# Variants of a nanobody designed against Micromonospora flavin reductase

Target, flavin reductase from Micromonospora (possibly a single domain): MPRPHPGSTHVYSRPAWRCRTCGAPWPCQPAKLRLLGEYKKDRLALSMYLGTLLDVAVSEVPADSGENLLERFVSWARPPRRPRY

Starting nanobody, numbered sequentially along the chain: QVQLVESGGGLVQPGGSLRLSCAASGFTISTHSMTWVRQAPGKGPEWIAVIFPNGGTERTDSTKGRFTISRDNAKNTLYLQMTSLKPEDTALYYCAKFTLTEYGELKEYRGPGTQVTVSS

The predicted pose of the binder on its target:
């Protein structure tokens, strides 16, 4: 079962979904780089983990923010080449 | 209570097609990321595909584009369309969703699965 490594920095807070280290909206750039490194050969597992976080965040991030939460939480994890079937 | 029940498996010849269904109750599938997973005898689980709340999808490269996840929100049902089936696709197929525990760990909710057997 996918999960973040113990002791990681730049982890999300709830319900605000801001980085506990730098205060930026999570995922911040350092969190993105860490996750890409941790999941570098298992892209579907990263997507499923981020999808689980998205599911929680949809109920906690204000709906009137105008923010595309799928783009914020999941879509950034795509490599420069597009995923293939 | 969250329940997931798969159906649509069976014995099929190589090159055939099947559509698996996963009927969900106790939650609304359109507000959750939903997954299909397969497990062959003696092997670990292999994640096949995910569909996100907005309908976007991702899938494993190992099936080479032959399997497509979809859903019908009105029926609260998830689907896996399987084509060009091969003997190596023989496995128990189940749907799942994940939630976070209060400690930040993932918890899997899955169904009992439906057996797919591809044999000549």
């Amino acid at each position: 079962m996918p999960r973040p490594h113990p002791g990681s920095t730049h982890v999300y807070s709830r319900p605000a979904w801001r980085c506990r280290t730098c205060g930026a909206p999570w995922p911040c750039q350092p969190a993105k780089l860490r996750l890409l490194g941790e999941y570098k050969k298992d892209r579907l597992a990263l997507s499923m983990y981020l999808g689980t976080l998205l599911d929680v965040a949809v109920s906690e991030v204000p709906a009137d923010s105008g923010e595309n939460l799928l783009e914020r939480f999941v879509s950034w994890a795509r490599p420069p080449r597009r995923p293939r079937y | 209570q969250v329940q997931l029940v798969e159906s649509g498996g069976g014995l099929v010849q190589p090159g055939g097609s099947l559509r698996l269904s996963c009927a969900a109750s106790g939650f609304t599938i359109s507000t959750h990321s939903m997954t299909w997973v397969r497990q062959a005898p003696g092997k670990g689980p292999e994640w096949i595909a995910v569909i996100f709340p907005n309908g976007g999808t991702e899938r494993t490269d190992s099936t080479k584009g032959r399997f497509t996840i979809s859903r019908d929100n009105a029926k609260n049902t998830l689907y896996l369309q399987m084509t060009s089936l091969k003997p190596e696709d023989t496995a128990l197929y189940y749907c799942a969703k994940f939630t976070l525990t209060e400690y930040g760990e993932l918890k899997e909710y899955r169904g009992p699965g439906t057996q797919v057997t591809v044999s000549s």

All structures and effects on binding described here were computed rather than measured.

## Step 1: Ser33→His

Ser33→His, in CDR1, left predicted affinity essentially unchanged. The serine had lain against target Gly51 and hydrogen-bonded to its backbone and to target Asp55. Histidine preserved these interactions and added hydrogen bonds to target Met48 and Thr52. The cost of burying a larger polar group may have offset the additions. The starting design remained the incumbent.

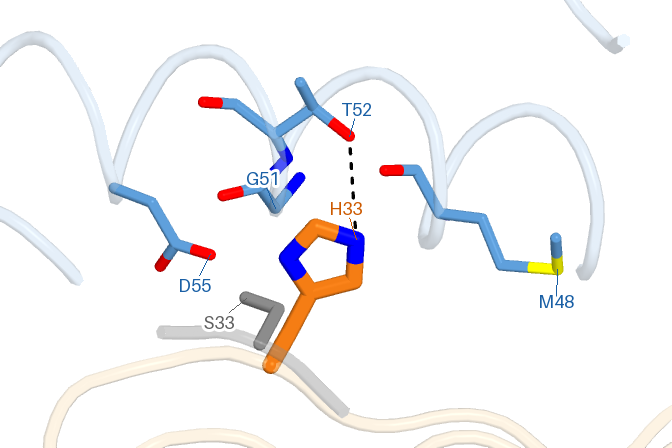
Ser33→His, with the old side chain in gray, the new one in orange, and target Met48, Gly51, Thr52 and Asp55 in blue. Throughout, dashed lines are the polar contacts of just the one model drawn; the description keeps to bonds found in a majority of the models.

## Step 2: Ser33→Asp

With Ser33→Asp at the same CDR1 position, predicted affinity decreased. The variant could not be placed reliably on the target, so its contacts were unknown. Because the serine had hydrogen-bonded to target Asp55, repulsion between neighboring carboxylates was a plausible cause.

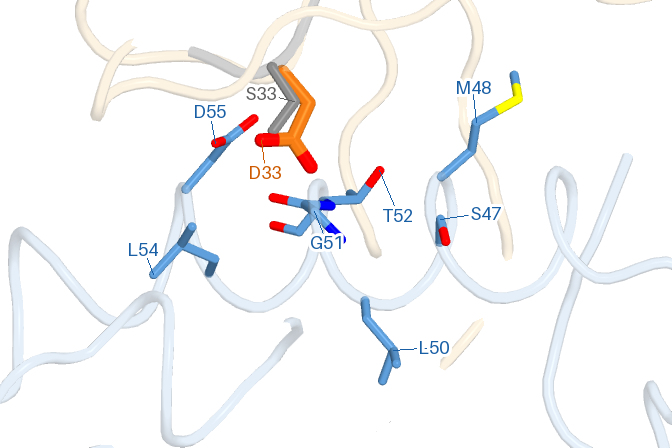
Ser33→Asp superimposed on the incumbent's pose, near target Met48, Gly51, Thr52 and Asp55.

## Step 3: Phe98→Leu

The CDR3 edit Phe98→Leu decreased predicted affinity. The phenylalanine ring had rested against target Met1 and Met48, whereas the leucine variant yielded no dependable binding geometry. Methionines pack well against aromatic faces, and a smaller, branched side chain may have been a poor substitute despite being hydrophobic.

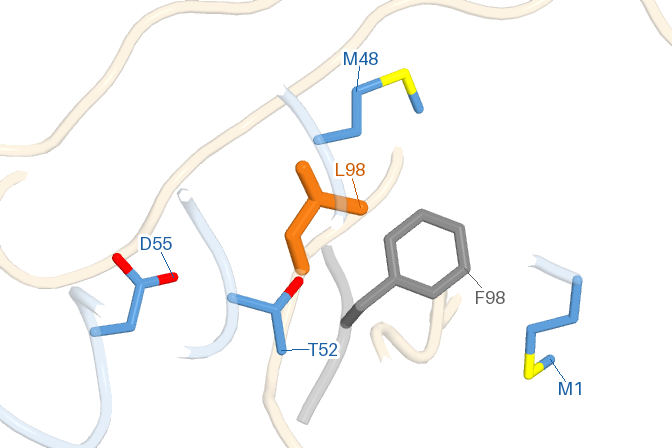
Phe98→Leu overlaid on the incumbent's pose, with target Met1, Met48, Thr52 and Asp55.

## Step 4: Phe98→Glu

Phe98→Glu also lowered predicted affinity, and the arrangement of the complex was uncertain. In the incumbent's geometry, glutamate would have replaced the ring beside target Met1 and Met48 with a charge, which these nonpolar side chains would probably stabilize poorly. Phenylalanine was retained.

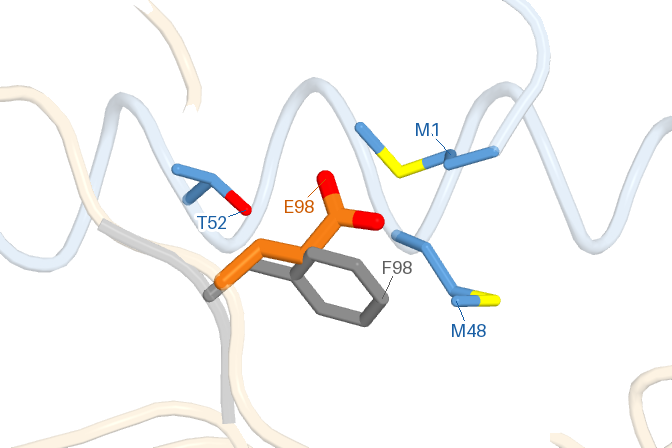
Phe98→Glu beside target Met1, Met48 and Thr52.

## Step 5: Val50→Tyr

After Val50→Tyr in CDR2, predicted affinity decreased. Valine had made a compact hydrophobic contact with Met48, on a target helix. No trustworthy pose emerged for the tyrosine variant, possibly because the much larger side chain could not fit between the nanobody and that helix.

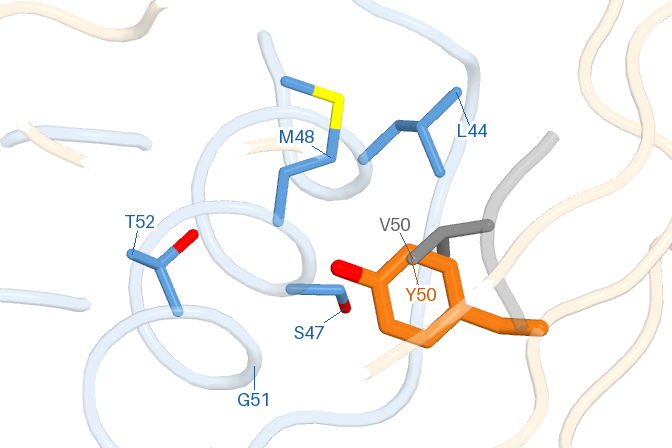
Val50→Tyr with target Leu44, Ser47, Met48, Gly51 and Thr52.

## Step 6: Glu58→Trp

Glu58→Trp, further along CDR2, produced a decrease in predicted affinity. The edit removed the carboxylate that had formed a salt bridge with target Arg78. Whether the bulky indole made any contacts in return could not be judged, as the variant's placement was unresolved.

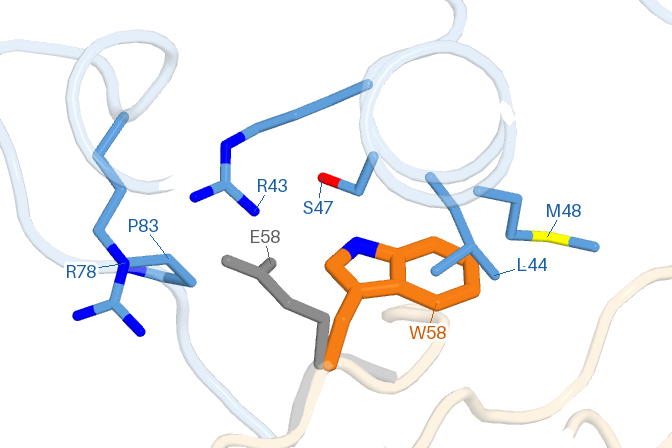
Glu58→Trp mapped onto the incumbent's pose, near target Arg43, Leu44, Ser47 and Arg78.

## Step 7: Leu100→Tyr

For Leu100→Tyr in CDR3, predicted affinity fell below that of the incumbent. Leucine had sat against target Leu53 and Val56, an aliphatic patch on a helix. The variant was not modelled with confidence, so a mismatch between that patch and the longer, more polar tyrosine remained only an inference.

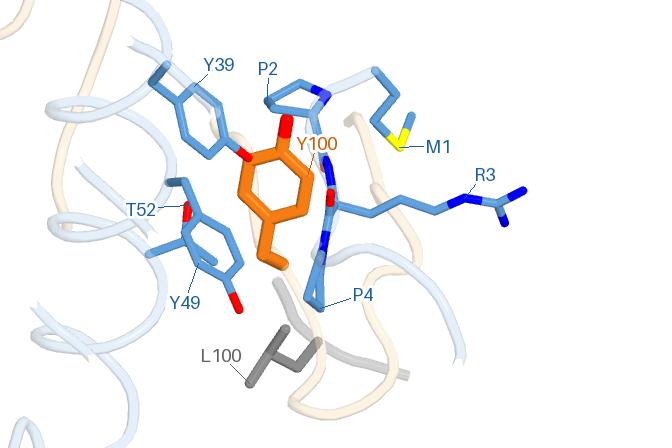
Leu100→Tyr superimposed on the incumbent's pose, with target residues including Met1, Arg3, Tyr49 and Thr52.

## Step 8: Glu58→Phe

The CDR2 edit Glu58→Phe made no appreciable difference to predicted affinity. The salt bridge to target Arg78 gave way to packing against target Arg43, Leu44, Ser47 and Pro79. This looked like an even exchange, which the larger tryptophan had not achieved. The starting design was still the incumbent.

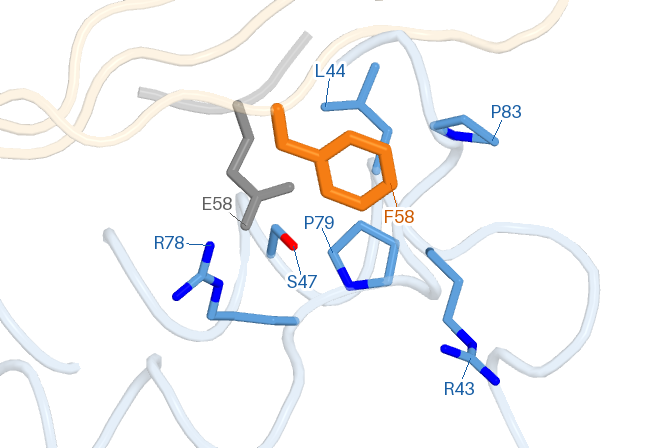
Glu58→Phe among target Arg43, Leu44, Ser47, Arg78 and Pro79.

## Step 9: Phe98→Tyr

Phe98→Tyr, in CDR3, increased predicted affinity greatly, and the variant became the incumbent. The ring stayed on target Met48 and now met target Thr52 in place of Met1. Elsewhere, binder Val50 reached target Leu44 and the backbone of binder Thr101 hydrogen-bonded to target Arg14, while binder Leu106 lost contact with target Tyr49.

Together with the leucine and glutamate results, this suggested a preference for an aromatic ring at position 98. The added hydroxyl had no hydrogen-bond partner on the target in the model, so the benefit may have come from a reseating of CDR3.

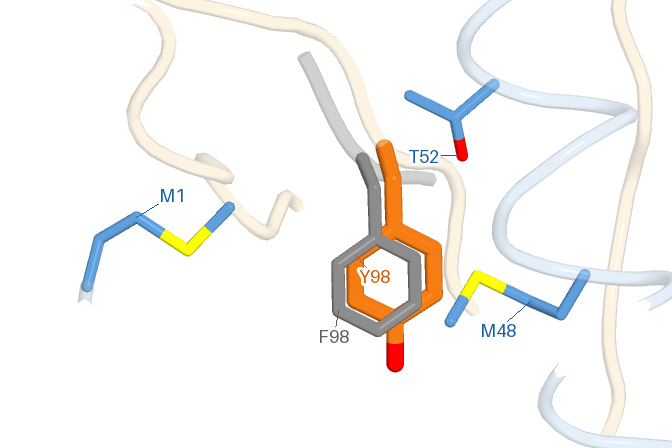
Phe98→Tyr with target Met1, Met48 and Thr52.

## Step 10: Thr101→Ile

Introducing Thr101→Ile into CDR3 decreased predicted affinity, and the edit was not kept. The backbone hydrogen bond to target Arg14 disappeared, and isoleucine found no lasting partner on the target. Binder Pro53 also parted from target Leu54. New packing of binder Tyr103 on target Val11 and Tyr12, and of binder Leu106 on target Tyr49, did not compensate. Since a side-chain edit had disrupted a backbone bond, threonine may have been helping to shape the loop.

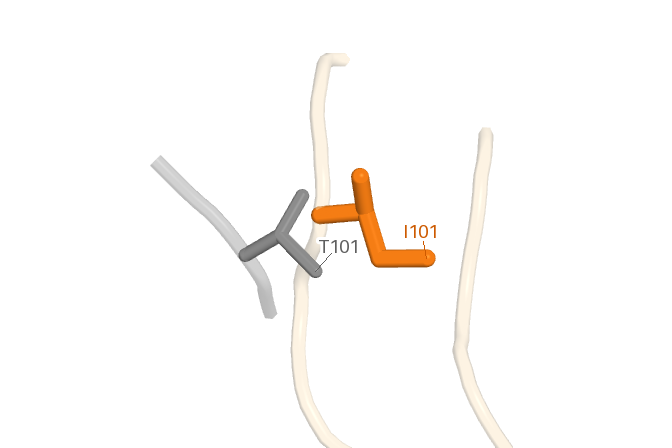
Thr101→Ile, with no target residue near enough to be drawn.

## Step 11: Ser33→Tyr

Ser33→Tyr, in CDR1, caused a large decrease in predicted affinity. Tyrosine contacted target Met48 and Gly51, hydrogen-bonded to the Met48 backbone, and kept its own backbone bond to target Asp55. Serine's side-chain bonds to Gly51 and Asp55 were lost. Binder Phe52 also left target Gly51, while binder Glu58 gained a hydrogen bond to target Ser47. A large, rigid ring may have crowded the helix, although the contacts alone did not explain the size of the decrease.

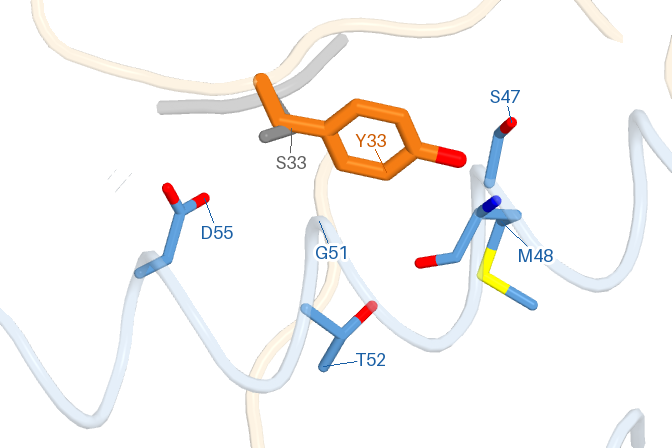
Ser33→Tyr facing target Ser47, Met48, Gly51, Thr52 and Asp55.

## Step 12: Ser33→Met

With Ser33→Met, predicted affinity increased, and the edit joined Tyr98 in the incumbent. Methionine gave up serine's side-chain hydrogen bonds, lay across target Met48 and Gly51, and retained the backbone bond to target Asp55. Binder Glu58 gained a hydrogen bond to target Ser47, and binder Phe52 lost target Gly51.

Those secondary changes had also accompanied tyrosine, which pointed to the side chain itself as the difference. A glycine leaves a shallow hollow on a helix surface, and flexible, nonpolar methionine could plausibly follow that contour better than the histidine or tyrosine rings.

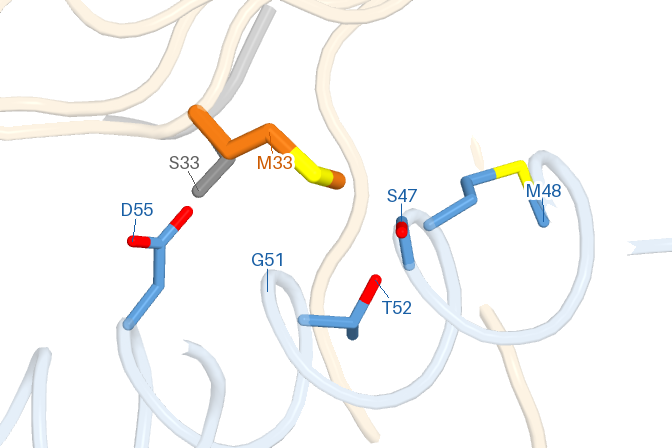
Ser33→Met facing target Ser47, Met48, Gly51, Thr52 and Asp55.

## Step 13: Tyr98→Lys

The CDR3 edit Tyr98→Lys sharply decreased predicted affinity. Lysine still touched target Thr52 but no longer Met48. Binder Met33 lost its backbone bond to target Asp55, and binder Leu106 lost target Thr52. Asp55 instead formed a hydrogen bond with binder His32 and a salt bridge with binder Lys97, without making up the deficit. The result was again consistent with a need for a ring at position 98, and tyrosine stayed.

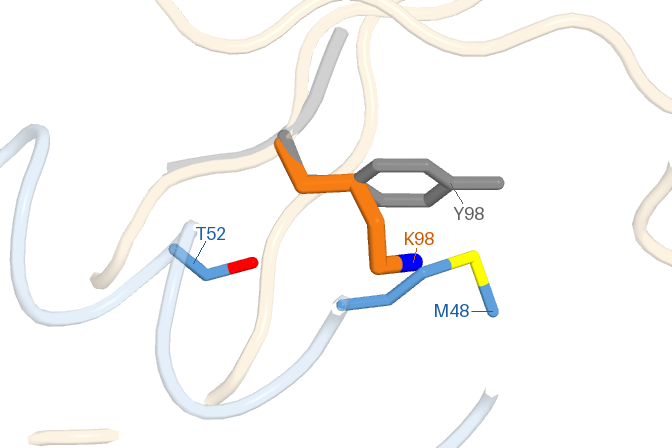
Tyr98→Lys next to target Met48 and Thr52.

## Step 14: Phe52→Thr

Following Phe52→Thr in CDR2, predicted affinity decreased steeply. The phenylalanine had spanned target Ser47, Leu70 and Val74, a largely hydrophobic helical surface. The variant could not be positioned with any certainty, but a short, polar threonine was unlikely to cover the same area.

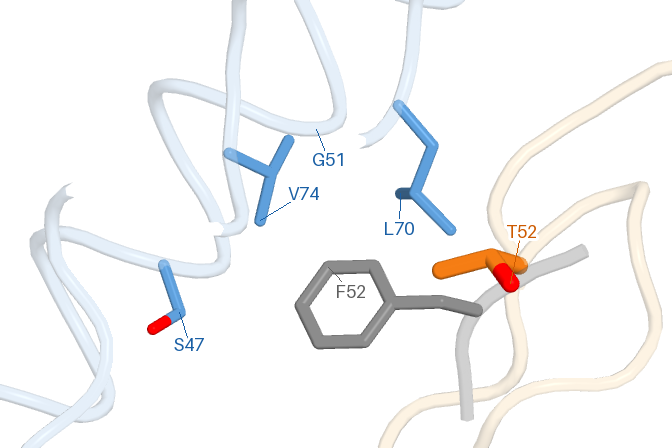
Binder Phe52→Thr with target Ser47, Gly51, Leu70 and Val74.

## Step 15: Gly104→Asp

Gly104→Asp, in CDR3, increased predicted affinity and was carried forward with Met33 and Tyr98. Glycine had made no persistent contact with the target. Aspartate formed salt bridges with target Arg3 and Arg14, hydrogen-bonded to and packed against target Tyr12, and bonded to Arg3 through its backbone.

Binder Trp47 and Val50 gained contacts with target Pro2 and Met48, respectively. Binder Leu100 lost target Thr52 and Leu53, and binder Leu106 also lost Thr52. Matching a negative charge to the target's basic loop residues apparently outweighed the lost packing.

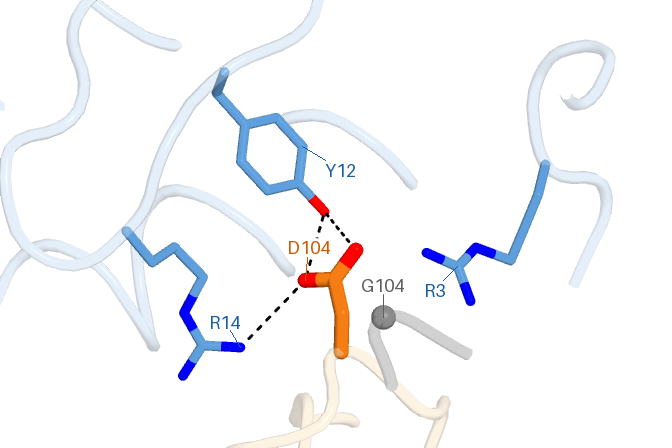
Gly104→Asp with target Arg3, Tyr12 and Arg14.

## Step 16: Thr101→Ile

Thr101→Ile, now made in a CDR3 containing Asp104, decreased predicted affinity as it had before. Isoleucine only grazed target Arg14, and the backbone hydrogen bond was gone. Binder Asp104 lost its salt bridges to target Arg3 and Arg14 and its packing against target Tyr12. Binder Leu100 and Tyr103 settled on Tyr12 instead, with Leu100 also regaining target Leu53. These wider changes supported the inference that Thr101 helped to position the loop, and it was retained.

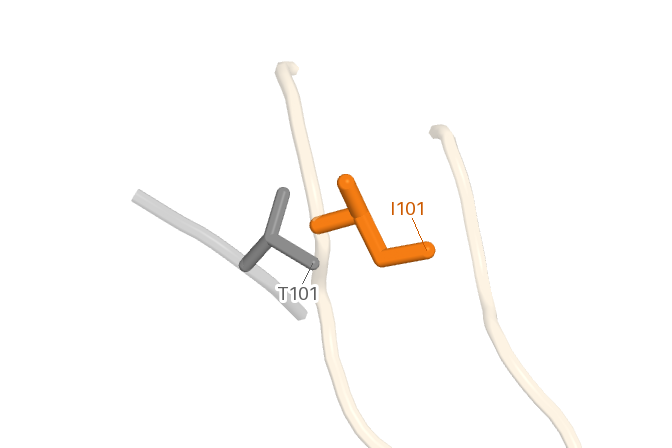
Thr101→Ile, with no target residue within drawing distance.

## Step 17: Phe52→Ile

The CDR2 edit Phe52→Ile led to a decrease in predicted affinity. In the incumbent, the ring had pressed against target Ser47 and Val74, whereas isoleucine made only marginal contact with target Val74 and Arg78. At target Asp55, binder His32 exchanged packing for a hydrogen bond, and binder Met33 lost its backbone bond. Taken with threonine, this suggested that position 52 depended on the reach of the ring as well as its hydrophobicity.

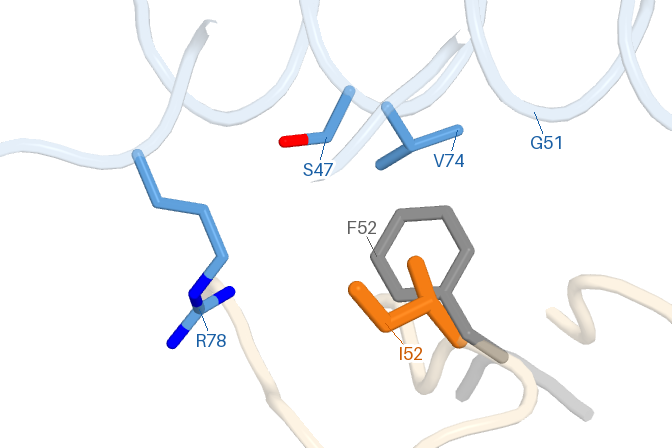
Binder Phe52→Ile with target Ser47, Gly51, Val74 and Arg78.

## Step 18: Asp104→Met

With Asp104→Met in CDR3, predicted affinity decreased markedly, and the incumbent was unchanged. Methionine kept the backbone bond to target Arg3 and lay against target Tyr12 and Arg14, but the salt bridges and the hydrogen bond to Tyr12 were lost. Binder His32 lost its packing on target Asp55, binder Met33 its backbone bond to that residue, and binder Trp47 its contact with target Pro2. Binder Leu100 regained target Thr52. The value of Asp104 therefore seemed to lie in its carboxylate more than in filling space.

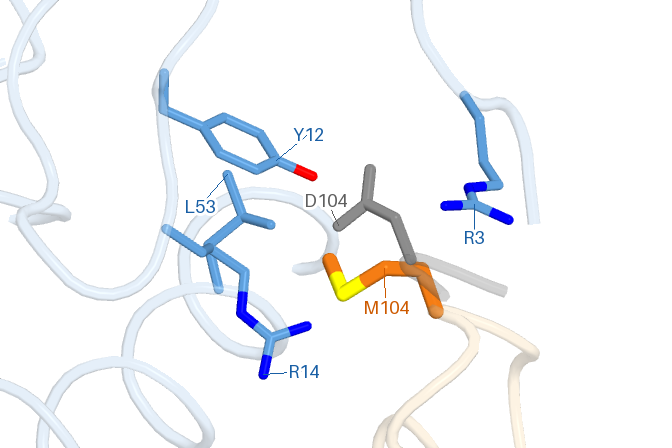
Asp104→Met with target Arg3, Tyr12, Arg14 and Leu53.

## Ser33→Met/Phe98→Tyr/Gly104→Asp

The best design of the series carried Ser33→Met/Phe98→Tyr/Gly104→Asp. Its predicted affinity was far above that of the starting nanobody, and its interface was modelled with confidence.

Final sequence: QVQLVESGGGLVQPGGSLRLSCAASGFTISTHMMTWVRQAPGKGPEWIAVIFPNGGTERTDSTKGRFTISRDNAKNTLYLQMTSLKPEDTALYYCAKYTLTEYDELKEYRGPGTQVTVSS

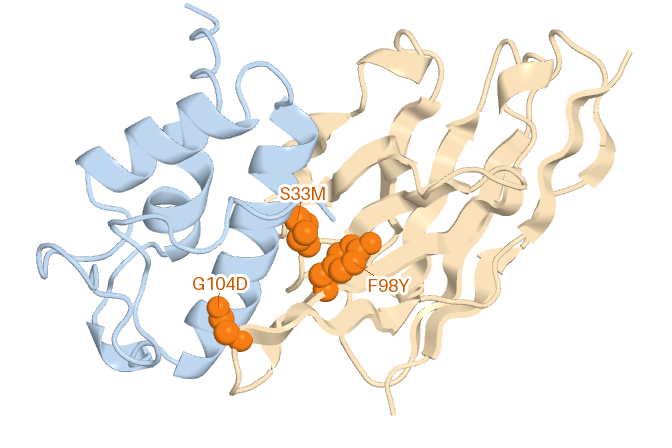
The whole final complex, with the target in pale blue, the binder in pale orange, and the side chains from Ser33→Met/Phe98→Tyr/Gly104→Asp as orange spheres.

Against the target's helices, the predictions favored closely fitted, mostly nonpolar side chains. Binder position 98 did best with tyrosine, which lay against target Met1 and Thr52 in the final model. Position 33 did best with a flexible methionine over target Met48 and Gly51, and position 52 with phenylalanine on target Ser47 and Val74. Aliphatic residues suited binder position 50, on target Leu44 and Met48, and position 100, on target Val56.

At the target's loops, the predictions favored polar pairing: aspartate at binder position 104 for target Arg3, Tyr12 and Arg14, and threonine at 101, whose backbone bonded to Arg14. Binder position 58 accepted either glutamate, paired with target Arg78, or phenylalanine.

The predictions disfavored aspartate at binder position 33, tyrosine at 33, 50 or 100, tryptophan at 58, and loss of the aromatic ring at 52 or 98. They also weighed against the hydrophobic replacements tried at 101 and 104, where new packing did not make up for lost interactions with the target's arginines.